# Nanobody swaps against the S4 domain of tyrosine–tRNA ligase

The target was the S4 RNA-binding domain of tyrosine–tRNA ligase from *Rhodopirellula baltica*.

Target sequence: LWIVEALQTAKLCNSGGDARRALSEGGVYVNNTRVEDVQKRLTVDDLDGRSVLVLRRGKRKYALLKI

Starting nanobody, numbered sequentially along the chain: QVQLQESGGGLVQAGGSLRLSCAASGNISRIAGMGWYRQAPGKERELVASITAEFPTDYADSVKGRFTISRDNAKNTVYLQMNSLKPEDTAVYYCAAVNLGENGTFSFDEDDVDYWGQGTQVTVSS

In silico complex, binder last:
């Protein structure tokens, strides 16, 4: 699952442009690890044994994402 | 209803340490995250540290490396270990809890916080 799509599905971003901008500004985290690659694809390895991913935009906005 | 009870505040000299506790009780099954805010006199309330049910943590830049947030799930209690305290850390510290939204989202924006504790005073003298 592509990170730009994930951010829109999770409603942390309202468009692909918004998602790419959030990523370029360093404001996107998966399980508290900053995502620096706009082309990152989320896989089961990113779950780290959990049932959901914790996406964050900025310091305060979170979404749980099931993949 | 959820109740949050803070404890552990007090007076400490600069360089010292305190550990704050926040016990959550009531209907806690929907809580997605908890955090600590602080408000110094004449300042806006600021998010200091946050912890989620899946255990990612985050901190304000001003406290990174000095403060540690943790959780004891058996006691439904969140802790803030504050080390290397400075006079600038003087504030009322508030425990906060946020519910998981129906769409799987939640936010630590101050207006989105669902439950607040009463606050505990931390005073750091020079």
């Amino acid at each position: 699952l592509w990170i730009v799509e994930a951010l829109q599905t999770a409603k942390l971003c309202n468009s692909g442009g918004d998602a790419r901008r959030a990523l370029s500004e360093g404001g996107v985290y998966v399980n508290n690890t900053r995502v620096e690659d706009v082309q990152k694809r989320l896989t089961v390895d990113d779950l780290d044994g959990r049932s959901v991913l914790v996406l964050r935009r900025g310091k305060r906005k979170y979404a749980l994402l099931k993949i | 209803q959820v109740q949050l009870q803070e404890s552990g505040g007090g007076l400490v000299q600069a360089g010292g340490s305190l550990r704050l506790s926040c016990a959550a009780s009531g209907n806690i099954s929907r809580i997605a995250g908890m955090g600590w805010y602080r408000q110094a006199p004449g300042k806006e309330r600021e998010l200091v540290a946050s912890i989620t049910a899946e255990f990612p943590t985050d901190y304000a830049d001003s406290v990174k490396g000095r403060f540690t947030i943790s959780r004891d799930n058996a006691k439904n209690t969140v802790y803030l270990q504050m080390n290397s305290l400075k006079p600038e850390d003087t504030a009322v510290y508030y425990c906060a809890a946020v519910n998981l939204g129906e769409n799987g989202t939640f936010s630590f924006d101050e207006d989105d916080v669902d439950y607040w504790g009463q606050g505990t005073q931390v005073t750091v003298s020079s």

All structures and binding effects described here were computed, and none was measured experimentally.

## CDR3 along the target strand

Round 1 tested F106L in the binder's CDR3, which was predicted to weaken binding. Phe106 had formed a backbone hydrogen bond with target Tyr62 and rested against Tyr62 and Leu64. The leucine variant could not be placed reliably, so a need for the broader aromatic ring is only an inference.

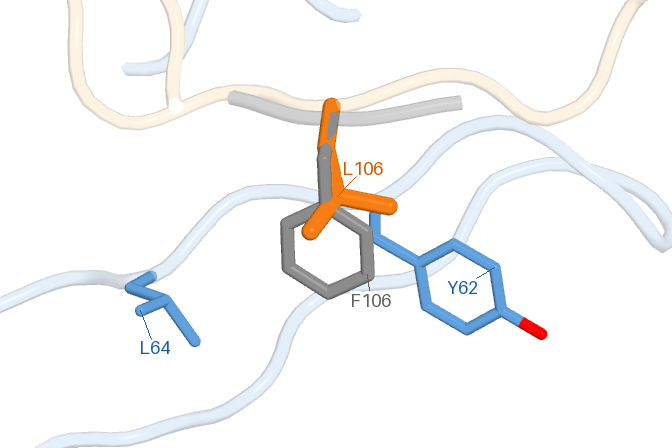
F106L beside target Tyr62 and Leu64, with the old side chain gray, the new one orange and target residues blue. Each close-up shows one of several predicted models, with close polar atoms joined by dashes; the text goes by what most predictions agree on, which may be fewer bonds.

In round 2, S107D made the nanobody less likely to bind, by the model. Binder Ser107 had only grazed target Arg60 and Lys61. An acid might seem suited to these basic neighbours, but no dependable complex emerged to explain the loss.

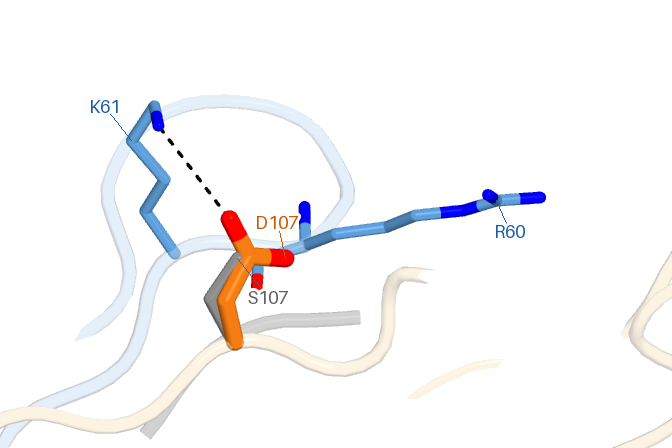
S107D near target Arg60 and Lys61.

## CDR2 near target Asn32

D58Q, in round 3, left predicted binding about the same. Binder Asp58 had formed salt bridges with target Arg56 and Lys59, which the neutral glutamine merely brushed. New contacts from binder Phe55 to target Asn31, Arg50 and Val54 may have compensated. The starting design remained the baseline.

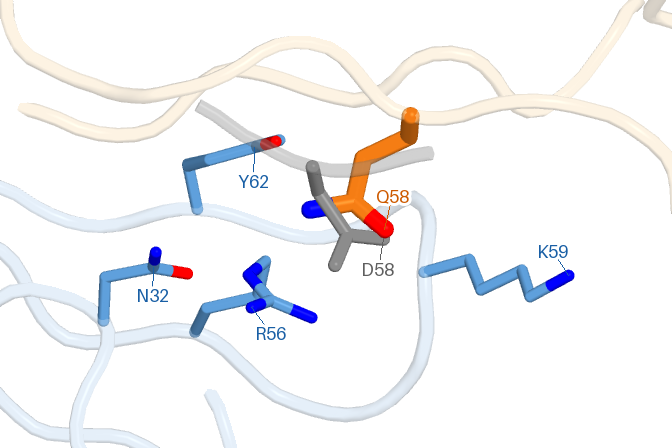
D58Q among target Asn32, Arg56, Lys59 and Tyr62.

Round 4 introduced P56V, which was predicted to strengthen binding greatly. Proline had lain against target Asn32 and Val54; valine kept both contacts and added Asn31. Binder Glu54 also reached target Leu64, while binder Asp58 lost its bridge to target Lys59. A branched hydrophobic side chain may have fitted this patch better, or removing proline may have freed the backbone. This variant became the baseline.

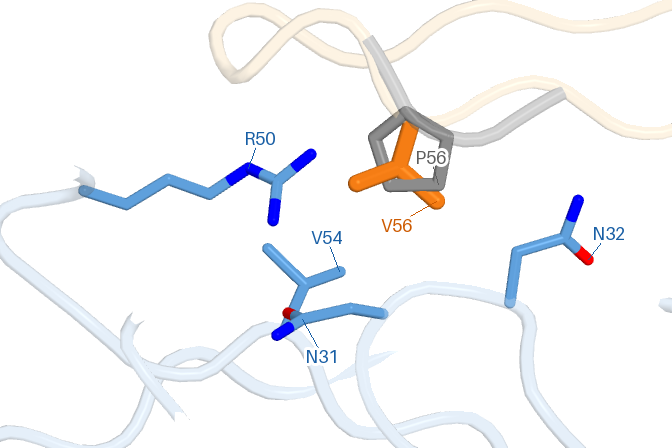
P56V with target Asn31, Asn32, Arg50 and Val54.

## CDR2 and CDR3 around target Val54 and Tyr62

For N103W/G104L/S107D/F108L in round 5, the predicted effect was negative. Binder Trp103 and Leu104 gained packing against target Lys11 and Leu64, respectively, and binder Leu108 kept the phenylalanine's partners. Binder Asp107 took over the salt bridge to target Lys61 from Asp109, which turned to target Arg60. These contacts did not explain the decline.

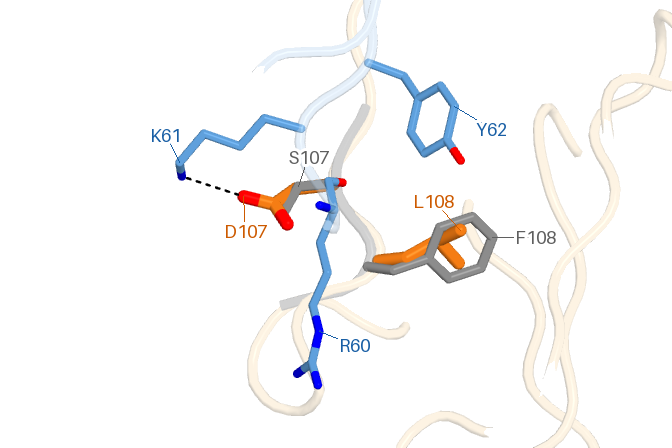
F108L and S107D beside target Arg60, Lys61 and Tyr62.

Round 6 tried T52V, and the predicted effect was neutral. Exchanging a hydroxyl for a methyl preserved contact with target Tyr62 and added target Val54. Binder Phe55 gained contacts as its neighbour Glu54 let go of target Arg50 and Val52, possibly an even trade. The swap was not kept.

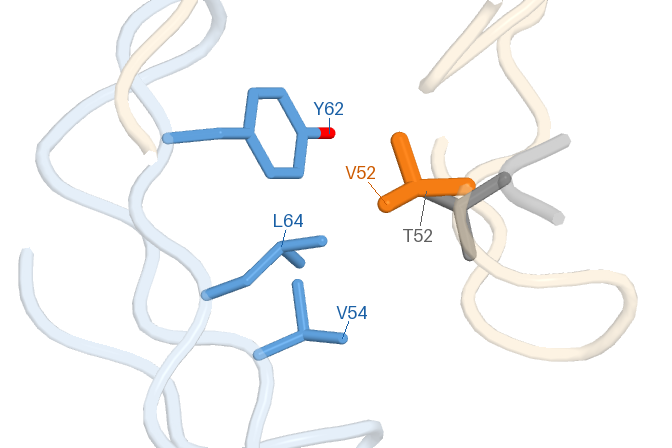
T52V with target Val54, Tyr62 and Leu64.

With T105W in round 7, the model rated binding less likely. Binder Thr105 had sat against target Ala63, whereas tryptophan lay against target Lys61 instead. The bulky ring may have been unable to use the space that threonine occupied.

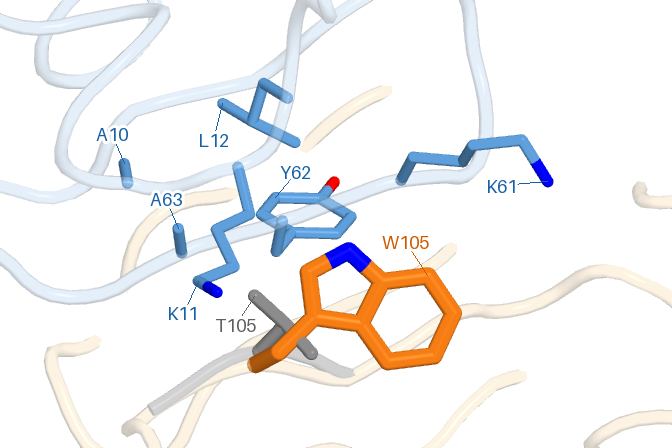
T105W among target Ala10, Lys11, Leu12, Lys61, Tyr62 and Ala63.

V56I, in round 8, made no appreciable difference to predicted binding. Isoleucine retained valine's contacts with target Asn31, Asn32 and Val54 and extended to Arg50, against which binder Glu54 no longer packed. The site appeared to accept either branched hydrophobic residue, and the baseline kept valine.

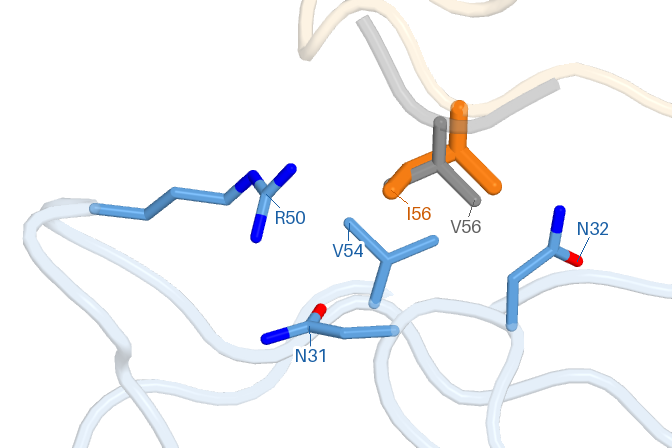
V56I beside target Asn31, Asn32, Arg50 and Val54.

Round 9 combined T52A/L100R/F108Y/D109E and left the nanobody about as likely to bind, by the model. Binder Ala52 still met target Tyr62, and binder Arg100 still met target Leu64, perhaps through its aliphatic stem. Binder Tyr108 preserved the phenylalanine's contacts, while Glu109 formed a salt bridge with target Arg60 in place of Lys61. These positions seemed to allow some variation, but none of the swaps was carried forward.

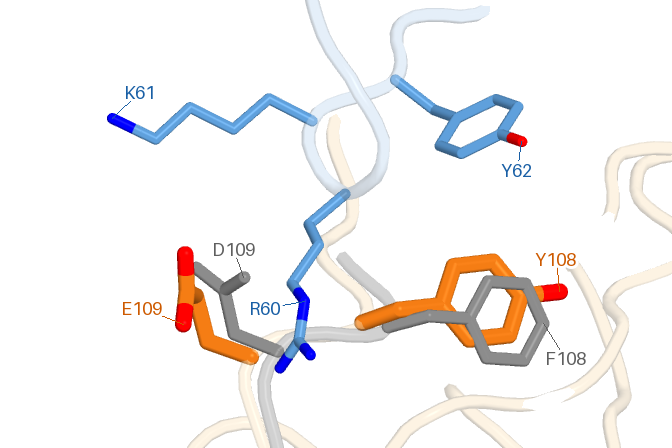
F108Y and D109E with target Arg60, Lys61 and Tyr62.

In round 10, T52V/F55V/V56T/S107T was predicted to weaken binding. Binder Thr56 touched the same residues as valine but brought a hydroxyl to a patch that included hydrophobic target Val54. Binder Glu54 lost its hold on target Arg50 and Val52, as in round 6, and this time binder Val55 offered little in return. Either change could have contributed, though neither was isolated.

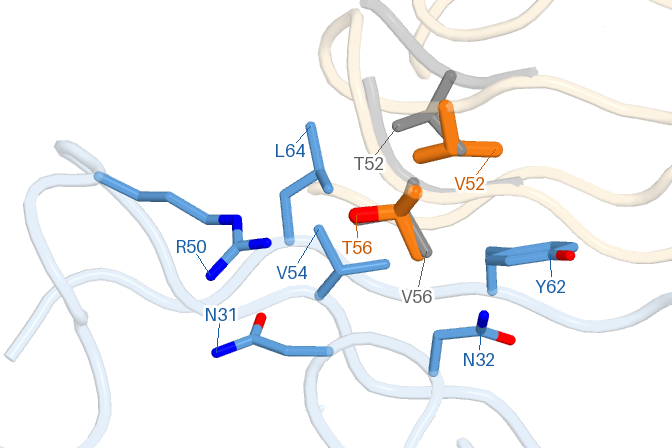
V56T and T52V among target Asn31, Asn32, Arg50, Val54, Tyr62 and Leu64.

## The basic patch from target Arg56 to Lys61

The round 11 swap, D109S, had essentially no predicted effect and was not retained. Binder Asp109 had leaned on target Arg60 and paired with Lys61, whereas serine only skimmed Arg60. The salt bridge therefore appeared dispensable, as charge pairs exposed to water often are.

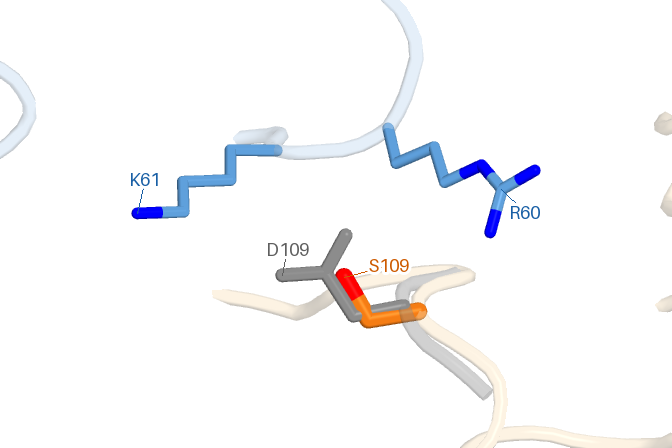
D109S near target Arg60 and Lys61.

Round 12 brought E54R/T57D/D58L/F106L, and the predicted effect was strongly negative. In the baseline, binder Glu54 had contacted target Arg50, and binder Asp58 had paired with target Arg56. The swaps reversed one charge and removed the other, and also repeated the unfavorable F106L. No reliable binding geometry was found, and the cost could not be divided among them.

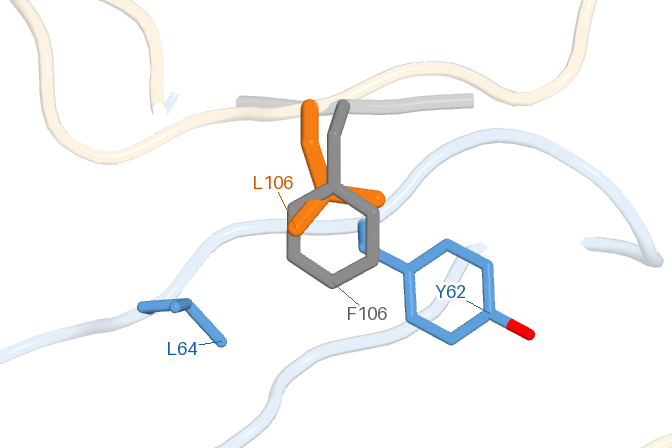
F106L beside target Tyr62 and Leu64.

After D58G/S107T/F108R/D109N in round 13, the nanobody was far less likely to bind, by the model. Binder Asp58 and Asp109 had paired with target Arg56 and Lys61, and binder Phe108 had lain against target Arg60 and Tyr62. Removing both acids and replacing the ring with a positive charge plausibly disfavored this basic surface, although the variant's placement was too uncertain to confirm it.

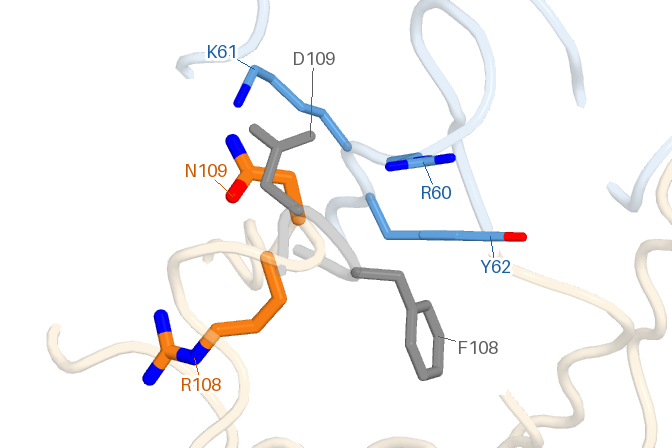
F108R and D109N near target Arg60, Lys61 and Tyr62, with the variant superimposed on the earlier design's pose.

## The edge near target Lys11 and Leu64

Round 14 tested T52V/N99R/N103A/T105E, for which the predicted effect was positive. Binder Ala103 settled against target Lys11, which asparagine had only grazed. Binder Glu105 gave up close packing on target Ala63 and lay near Lys11, a possible electrostatic benefit, though without a salt bridge. Binder Arg99 made no lasting contact. In CDR2, Val52 added target Val54, and Phe55 engaged the target as Glu54 withdrew. T52V alone had been neutral, so the gain probably involved the other swaps. All four entered the baseline.

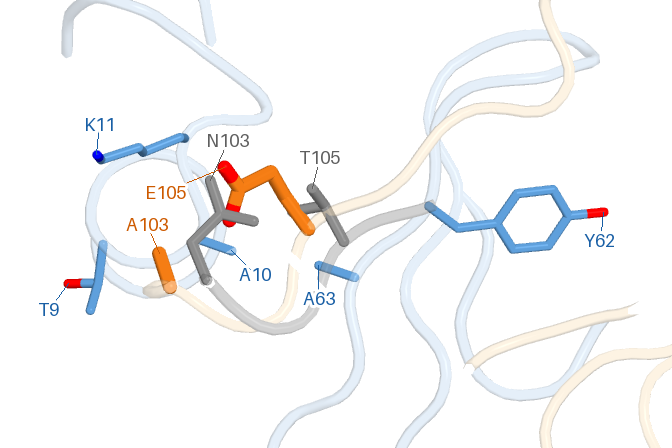
T105E and N103A with target Thr9, Ala10, Lys11, Tyr62 and Ala63.

G104D/E105I/S107T/D114Q, in round 15, was predicted to weaken binding sharply. Binder Asp104 kept the backbone hydrogen bond to target Leu64, Ile105 met target Ala10 and Lys11, and Gln114 stayed clear of the interface. However, binder Thr107 lacked the hydrogen bond that serine had by then formed to target Lys61, and binder Ala103 and Phe108 lost their packing on target Lys11 and Tyr62, respectively. Together the swaps may have disturbed the seating of CDR3.

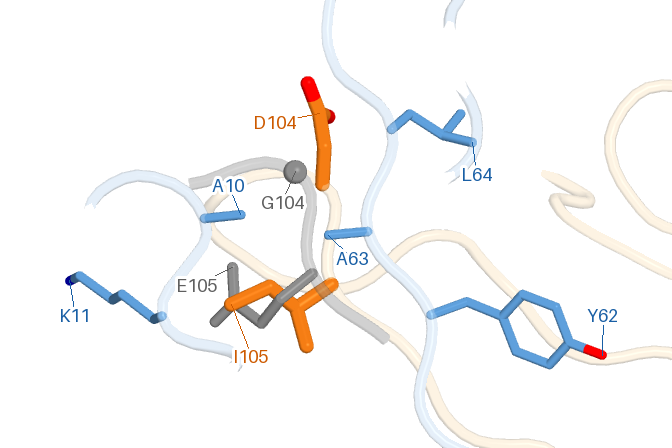
E105I and G104D among target Ala10, Lys11, Tyr62, Ala63 and Leu64.

In round 16, A32G/E54D/V98L/E102P made binding more likely, by the model, and the variant became the baseline. None of the replaced binder residues had been in steady contact with the target, and afterwards only Gly32 brushed target Leu64. The contacts did not account for the gain; an indirect effect on loop shape, such as stiffening by proline, was possible.

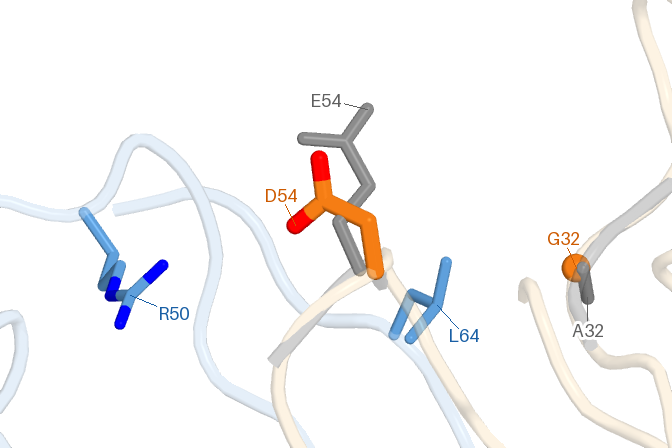
A32G and E54D with target Arg50 and Leu64.

Round 17 applied V56T/A103I/G104D/E105I, with a large negative predicted effect. Binder Val56 had covered target Asn31, Asn32 and Val54, while binder residues 103 to 105 had contacted target Ala10, Lys11 and Leu64. The variant gave no trustworthy complex. It shared V56T with round 10 and G104D/E105I with round 15, so added polarity in CDR2 and crowding in CDR3 were both plausible causes.

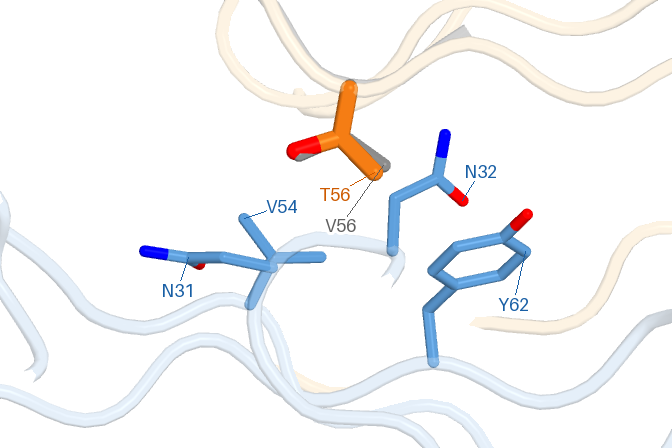
V56T near target Asn31, Asn32, Val54 and Tyr62.

F106W, in round 18, was predicted to weaken binding. Tryptophan kept the backbone hydrogen bond to target Tyr62 and the packing against Tyr62 and Leu64, and added Ala63, but binder Asp109 lost its bridge to target Lys61. Since that bridge had seemed dispensable in round 11, a poorer fit of the larger ring may have mattered more.

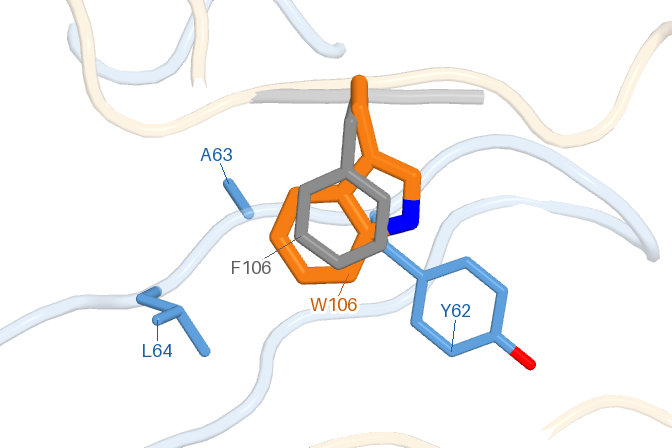
F106W beside target Tyr62, Ala63 and Leu64.

## The whole interface

The best design came from round 16 and carried A32G/T52V/E54D/P56V/V98L/N99R/E102P/N103A/T105E. By the model, it was far more likely to bind than the starting nanobody, and its interface was predicted with confidence.

Final sequence: QVQLQESGGGLVQAGGSLRLSCAASGNISRIGGMGWYRQAPGKERELVASIVADFVTDYADSVKGRFTISRDNAKNTVYLQMNSLKPEDTAVYYCAALRLGPAGEFSFDEDDVDYWGQGTQVTVSS

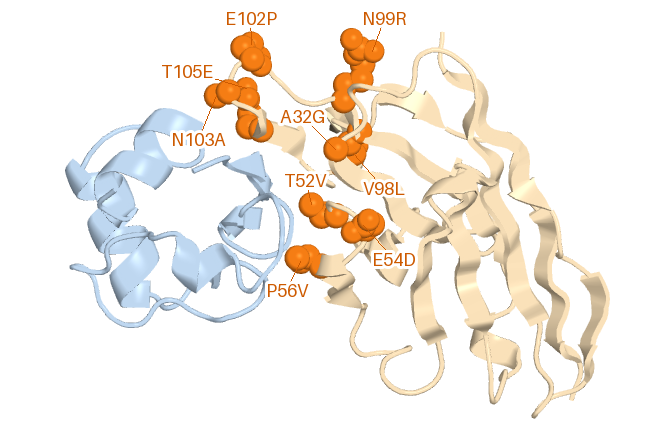
The final complex, with the target pale blue, the binder pale orange and side chains that differ from the start as orange spheres.

The predictions favored a binder that combined hydrophobic packing with backbone pairing. In CDR2, they favored valine or isoleucine at position 56, against target Asn31, Asn32 and Val54; P56V was the only swap to give a predicted gain on its own. Binder Val52 and Phe55 also packed around target Val54, and the backbone of binder Thr57 bonded to target Asn32.

In CDR3, the backbones of Gly104, Phe106 and Phe108 paired with target Leu64, Tyr62 and Arg60, respectively. Phenylalanine was preferred at binder position 106 over both leucine and tryptophan. Evidence from combined swaps, and hence less certain, supported an aromatic residue at 108, glycine at 104, and alanine at 103 with glutamate at 105 near target Lys11.

The acids at binder positions 58 and 109 could each be replaced singly with little predicted change, but sets that removed two acids and added an arginine fared very poorly against this basic surface. The predictions also argued against tryptophan at binder position 105 and aspartate at 107 and, more tentatively, against threonine at 56 or 107, which appeared only in unfavorable combinations.